We start with an 86-residue minibinder that lays its strands across malate synthase from Nesterenkonia, with its C-terminal loop running along the neighboring surface. Every structure and binding effect here is computed, and none is measured.

The target: MNAQTSTSIQSSTEPRNESIAGPTEETQSTGITINGITLTAPRAPRQNEVFTADALTFLSTLHREFGTRIAELQAPELQPQRNFAPSPTGRRGSAEEAEASWKALVEQYLVEPPAAFTTPRRLTRTEDRIFSQGEALSAGLVDFALHIQRRARRLVSEGRAPFISLLGIEGEQELEIWQEMFTRAEELVGLPAGTIRAITFSAEQDDAGGAILLQKRAR

The starting design: MLERLLELLGISKEFFEGAGYINLPVDPIDDDYMRAYVIIVRPDPERGQYNVYLYILLVRIDGDDLEILESKPKTYVIKREEVELR

Predicted complex (target, then binder):
């Protein structure tokens, strides 16, 4: 068949510029199509160096395997209570700020030398610019996956462990998902079990040493 | 935003410049509030470790202004052998 984007080039020469006027309709099938991952943000410079075919496959695989369990973390009885007034709507999230936010997300993975530590966003937060089969990916999953896929093998070749700082973990279910994702990620990228290291921080104790999340299986 | 939060927390430039890793992950709550985490990792070679300084913040956003409503400082140690794959 055609190129992977199936651009239908022959009859589309100089059609109208309708793609410029309707971004939502074009985001469904534009950009990268590996394993159904869709990036909906305006294209940032060098984003293809971060969102490679391998990175998209890695994201898609982790979302397929963990996405439902992550979504279950958002059950209403699991939501923390607020201790401050909610703000009125009327946010300042302009299109310019949204483009800058996406550009910054891409740029953090282009910085040299690569960071050995990262702190993923919460699993319960969605990343509304990355979708798989119509479902927004977990922001924490995205941040973890990109760190590991892009940086982990290089760090290991330099004799260092990829490190994850896990903040705000609530309950054993969330912790179990993280531990299983660490193990699965190691299998998918070809790292020995126990390579990924993590620290969790308990909100209840001030001087408790961070719990280092070791893999479920010792090797 | 990181430099502004460091000023509000009273973290000195000398302390910040000694860090080997600094990060500011944020978790928006709504348009005017966010949970923020200032993470500073400083090497401590005399003890064979890294000292982790974490500030867990509740931040109110008012236009370009930031106000720290809560600050929960925490410290942790990462032993050198936990970071190195020897």
């Amino acid at each position: 068949m055609n190129a992977q984007t199936s651009t239908s080039i022959q009859s589309s020469t100089e059609p109208r510029n309708e793609s410029i006027a309707g971004p939502t309709e074009e985001t469904q099938s534009t950009g990268i199509t590996i394993n159904g991952i869709t990036l909906t943000a305006p294209r940032a410079p060098r984003q293809n160096e971060v969102f490679t075919a391998d990175a998209l496959t890695f994201l898609s695989t982790l979302h397929r395997e963990f996405g439902t369990r992550i979504a279950e973390l958002q059950a209403p009885e699991l939501q923390p209570q607020r201790n401050f007034a909610p703000s009125p709507t009327g946010r300042r999230g302009s299109a310019e700020e949204a483009e800058a936010s996406w550009k910054a997300l891409v740029e953090q993975y282009l910085v040299e030398p690569p960071a050995a530590f990262t702190t993923p966003r919460r699993l319960t937060r969605t990343e509304d610019r990355i979708f798989s089969q119509g479902e927004a990916l977990s922001a924490g999953l995205v941040d973890f996956a990109l760190h590991i896929q892009r940086r982990a093998r290089r760090l290991v070749s330099e004799g260092r462990a990829p490190f994850i700082s896990l903040l705000g973990i609530e309950g054993e279910q969330e912790l179990e998902i993280w531990q299983e994702m660490f193990t699965r990620a190691e299998e998918l990228v070809g790292l020995p079990a126990g390579t990924i290291r993590a620290i969790t921080f308990s909100a209840e104790q001030d001087d408790a040493g961070g719990a280092i999340l070791l893999q479920k299986r010792a090797r | 935003m990181l430099e502004r939060l460091l000023e509000l927390l009273g973290i000195s430039k000398e302390f910040f410049e000694g860090a080997g890793y600094i990060n500011l992950p944020v978790d928006p709550i709504d348009d005017d509030y966010m949970r923020a985490y200032v993470i500073i990792v400083r090497p401590d070679p005399e003890r064979g470790q890294y000292n982790v300084y974490l500030y867990i913040l509740l931040v109110r956003i008012d236009g370009d202004d930031l106000e720290i409503l809560e600050s929960k400082p925490k410290t942790y140690v990462i032993k050198r052998e936990e970071v190195e794959l020897r």

The binder's first strand, from Y21 to P28, follows a target loop carrying F117, T119, R122 and R125. In the middle, binder Y37, L54, Y76 and I78 cover a hydrophobic surface that includes target F163, L167, I199 and F201. In the tail, binder E82, V83 and L85 hydrogen-bond through their backbones to target R197, A161 and G159, respectively.

The first design makes the mutation P25→L in the first strand, and it ranks far better than the start. Proline touches only target T119, whereas leucine also reaches R121 and L167. The binder shifts, and its Y21 gains hydrogen bonds to target T119. Leucine probably fills this site more fully, and it also suits a strand better than proline does. This becomes the current lead.

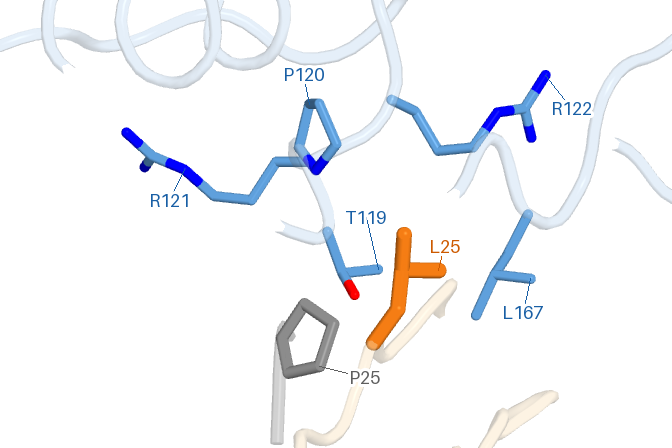
P25→L beside target T119, R121 and L167, with the old side chain in gray, the new one in orange and target residues in blue. Dashes in these pictures mark polar contacts in a single prediction; the text counts only contacts that most of the models share.

Next comes G20→E, earlier in the same strand, and the predicted effect is positive. Glycine has no lasting contact with the target, while glutamate forms a salt bridge with target R160 as the binder resettles. Giving this position a side chain that reaches the target plausibly explains the gain. The current lead now carries both L25 and E20.

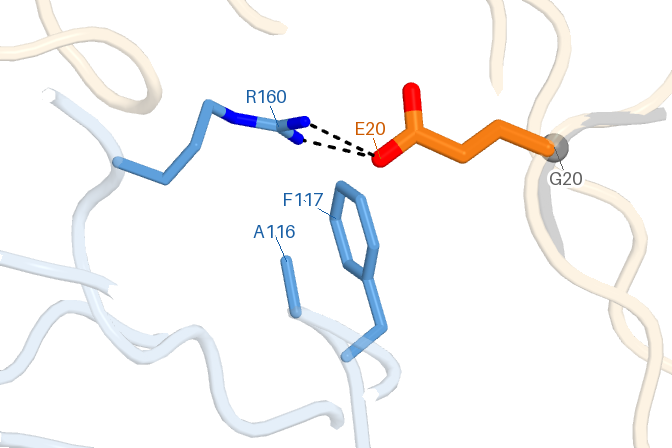
G20→E with target A116, F117 and R160.

In the tail, E82→I is predicted to bind far worse than the current lead. The backbone hydrogen bond to target R197 disappears, and isoleucine lies against target G159, R160 and A161 instead. The binder moves, and its distant D27 and P28 lose their bonds to target R125. The new local packing apparently cannot pay for that disturbance.

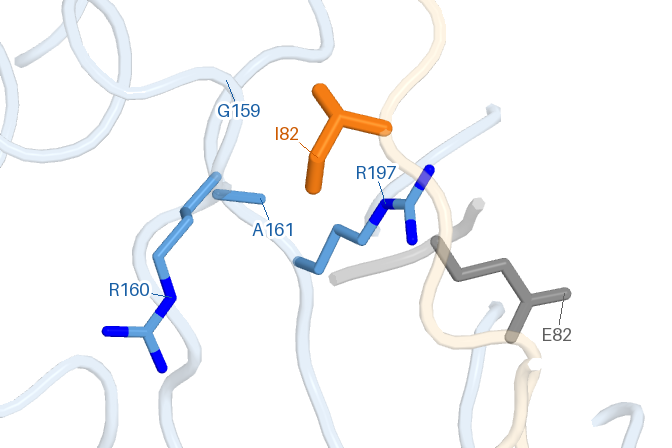
E82→I near target G159, R160, A161 and R197, with the old binder laid onto the new pose.

Further along the tail, L85→G ranks far worse. Leucine nestles among target V156, G159, R160 and A161, and glycine keeps only the backbone hydrogen bond to G159. That bond alone seems insufficient to anchor the tail, which glycine may also make more flexible.

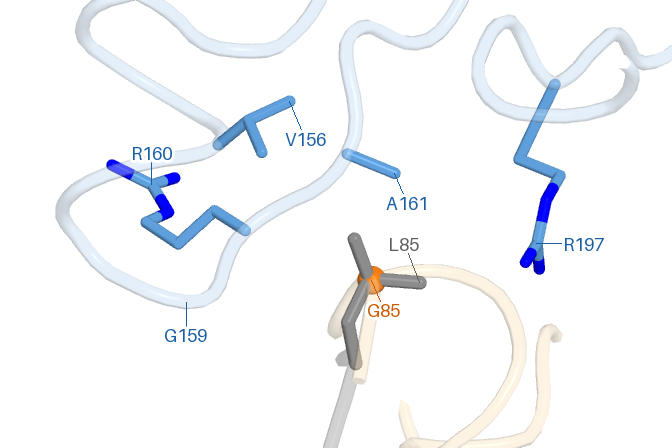
L85→G among target V156, G159, R160 and A161.

Now we pair L25→H with E82→K, and the design underperforms in silico by a wide margin. Histidine keeps target L167 but trades T119 and R121 for R122. Lysine loses the bond to target R197 and only grazes G159, while binder R80 ends up near the like-charged target R160. Poorer packing and repulsion could both contribute, and we cannot separate the two mutations.

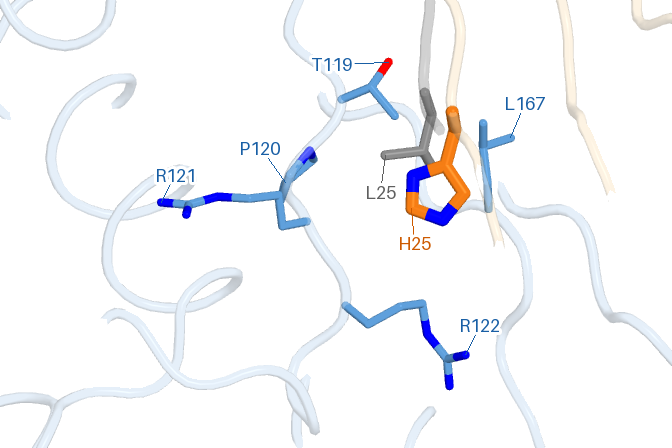
L25→H with target T119, R121, R122 and L167.

For I78→S, in the fourth strand, the predicted effect is strongly negative. Isoleucine rests on target F163 and I199, whereas serine just brushes F163, and binder E82 and V83 lose contacts as well. A small polar side chain probably leaves this hydrophobic patch poorly covered.

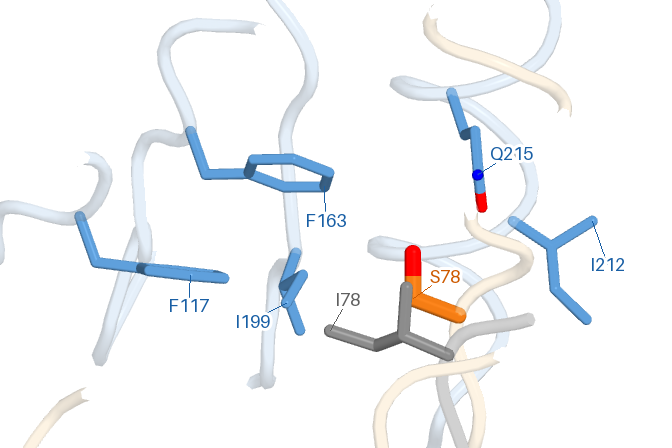
I78→S with target F117, F163 and I199.

Back in the tail, L85→K is predicted to bind far worse. Lysine retains the backbone hydrogen bond to target G159 and still touches V156 and R160, but it lacks leucine's packing against G159 and A161. Its positive charge may also be unwelcome beside R160. Together with glycine, it suggests that this site needs nonpolar bulk.

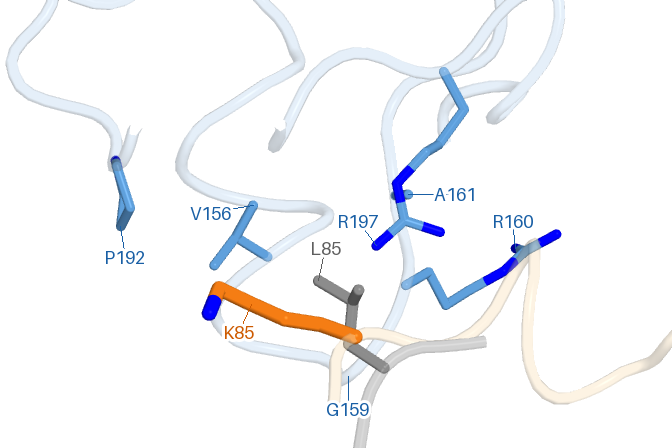
L85→K among target V156, G159, R160 and A161.

The next design combines L25→Q and D27→P in the first strand, and it ranks worse than the current lead. Glutamine stays against target T119 and L167 and adds a hydrogen bond to the T119 backbone, but lets go of R121. Proline gives up aspartate's salt bridges with target R122 and R125. Losing that charge pairing is a plausible cost, though either mutation could be responsible.

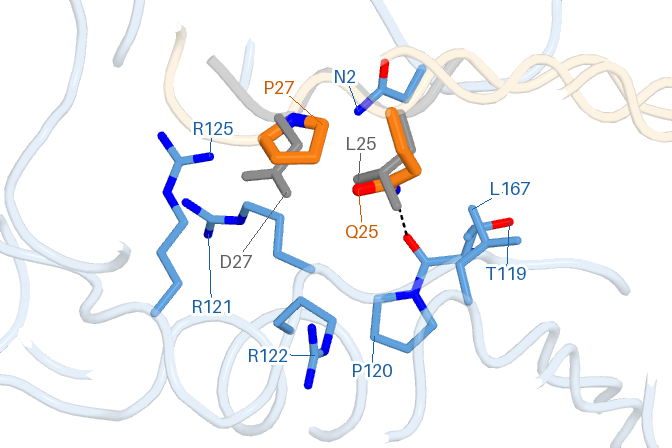
L25→Q and D27→P with target T119, R121, R122, R125 and L167.

With L25→E in the first strand and V83→W in the tail, the predicted effect is large and negative. Glutamate keeps target R121 and finds a salt bridge with R125, but leaves T119 and L167. Tryptophan preserves valine's backbone bond to target A161 and its contact with F163, yet loses F117. The new charge pair does not appear to make up for the combined loss of packing.

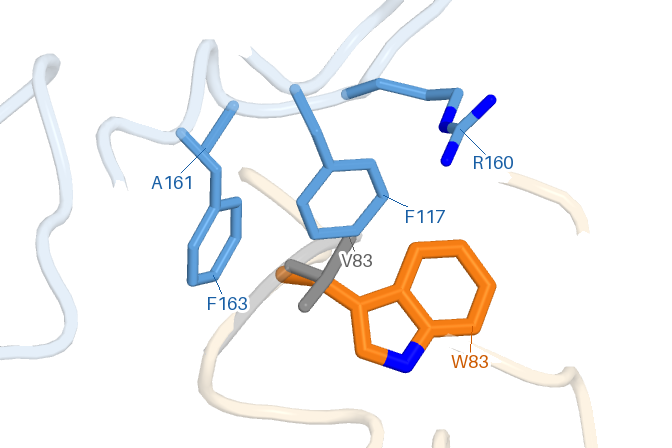
V83→W with target F117, A161 and F163.

Turning to the second strand, Y37→E ranks far worse. Both side chains touch target L167, so the local contacts do not readily explain this. The binder does move, and its P28 loses a hydrogen bond to target R125. One possibility is that a charge is costly where an aromatic ring once covered a leucine.

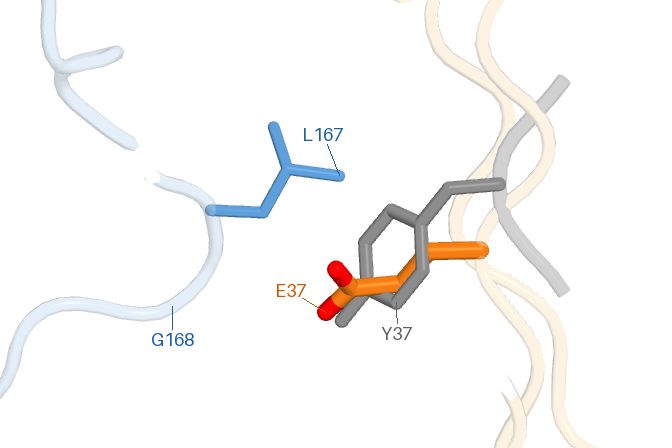
Y37→E beside target L167 and G168.

The tail mutation E82→A underperforms in silico. Like glutamate, alanine makes the backbone hydrogen bond to target R197, and it adds contact with L213, so the reason is not obvious. A negative charge near R197 may be useful, and keeping the backbone bond may be why alanine costs less than isoleucine.

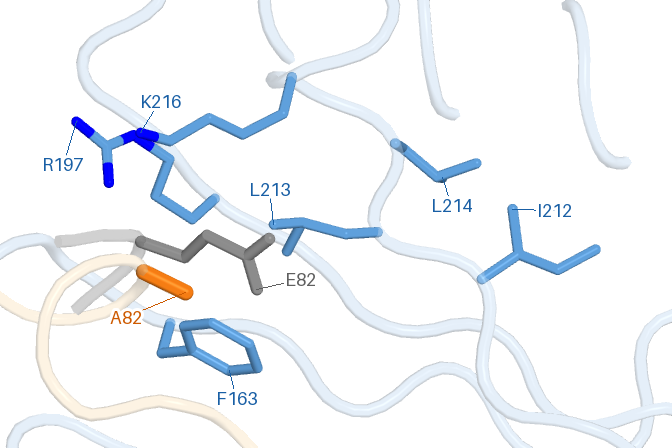
E82→A with target F163, R197 and L213.

Then L25→R comes with K72→M in the fourth strand, and the pair is predicted to bind far worse. Arginine holds on to target R121 and L167 but loses T119, while methionine reaches target Q205 from a position that had no stable contact. Binder D27 also loses its salt bridge to target R122. Added positive charge may unsettle this arginine-rich loop, although neither mutation is tested alone.

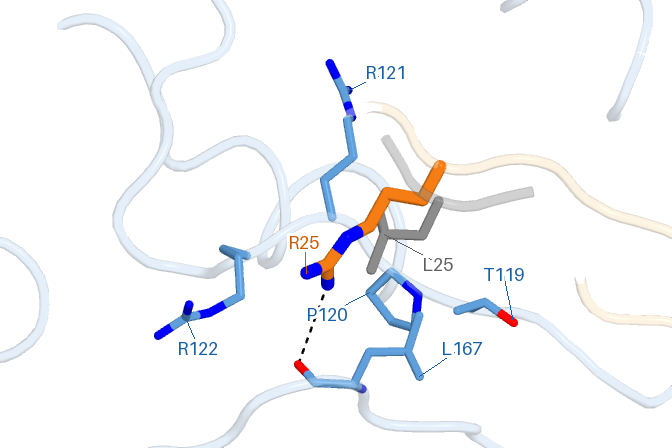
L25→R with target T119, R121, R122 and L167.

A design with F16→L in the second helix and Y76→A in the fourth strand outperforms the current lead in silico. Position 16 makes no persistent target contact before or after. Tyrosine at 76 spans target I199, F201, G209 and G210, and alanine keeps only F201. As the binder shifts, its K74 settles against target F201 and its Y37 against target G168. The smaller residue may let the sheet seat better, or L16 may act within the binder's fold; the contacts do not decide it. Both mutations join the current lead.

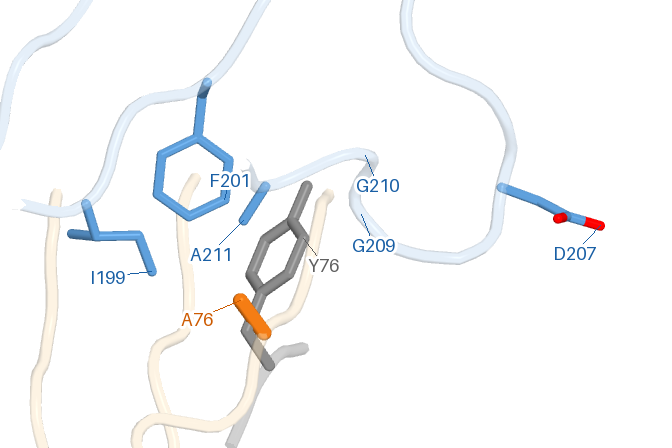
Y76→A with target I199, F201, G209 and G210.

On that background, E20→F in the first strand ranks about the same. The salt bridge with target R160 gives way to contact between the new ring and target F117. The two interactions seem to be of similar worth, and the current lead keeps E20.

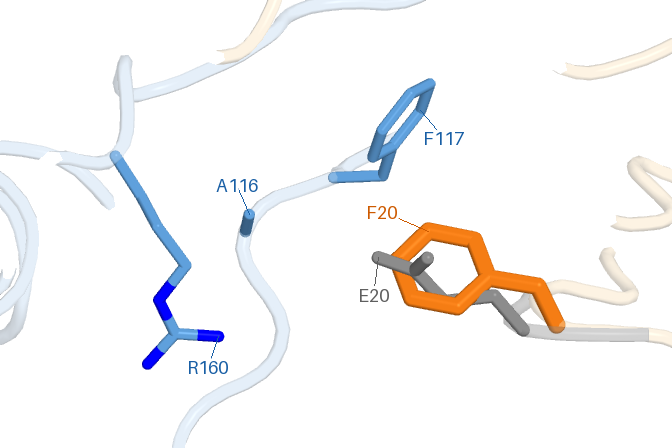
E20→F with target A116, F117 and R160.

Combining L25→D with E82→A gives a strongly negative predicted effect. Aspartate touches target T119 but no longer R121 or L167. In the current lead, E82 has a salt bridge and a backbone hydrogen bond to target R197 and leans on L213, whereas alanine scarcely reaches R197. Binder V52 and A76 also come away from target F201. E82→A is unfavorable alone on an earlier lead, so the loss cannot simply be assigned to aspartate.

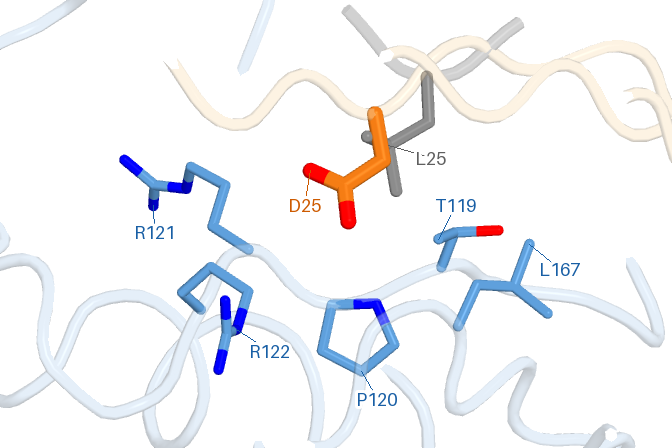
L25→D with target T119, R121 and L167.

The best design overall therefore carries F16→L, G20→E, P25→L and Y76→A. It ranks far better than the start, and its interface is predicted with confidence.

Its sequence: MLERLLELLGISKEFLEGAEYINLLVDPIDDDYMRAYVIIVRPDPERGQYNVYLYILLVRIDGDDLEILESKPKTAVIKREEVELR

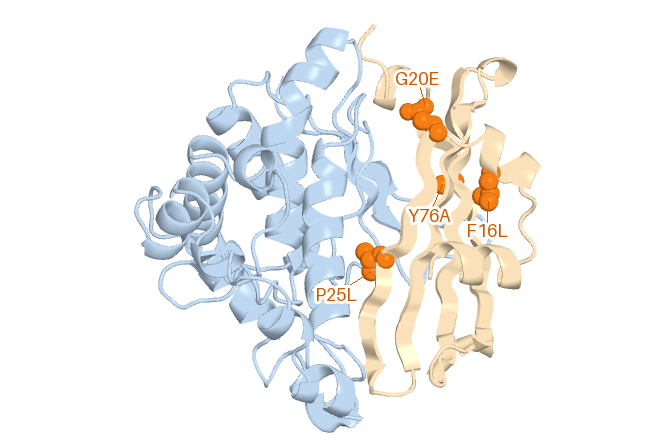
The final complex, with the target in pale blue, the binder in pale orange and the side chains that differ from the start as orange spheres.

So what does this target want from a binder? The predictions favor hydrophobic side chains spread along the interface: leucine at 25 against target T119, R121 and L167, tyrosine at 37 over target L167, isoleucine at 78 on target F163 and I199, and leucine at 85 beside target V156. Around these, they favor acidic residues facing the target's arginines, with binder E82 at R197 and E20 at R160, although phenylalanine does about as well at 20. Binder D27, V83 and the combination of L16 with a small residue at 76 also look favorable, on evidence from paired mutations only.

The predictions argue against proline at 25, and every design with a polar or charged residue there ranks worse, though always alongside another mutation. They also disfavor glutamate at 37, serine at 78, glycine or lysine at 85, and nonpolar replacements at 82. Across these designs, a new contact helps little when the existing hydrophobic packing or the tail's hold on the target is given up to make it.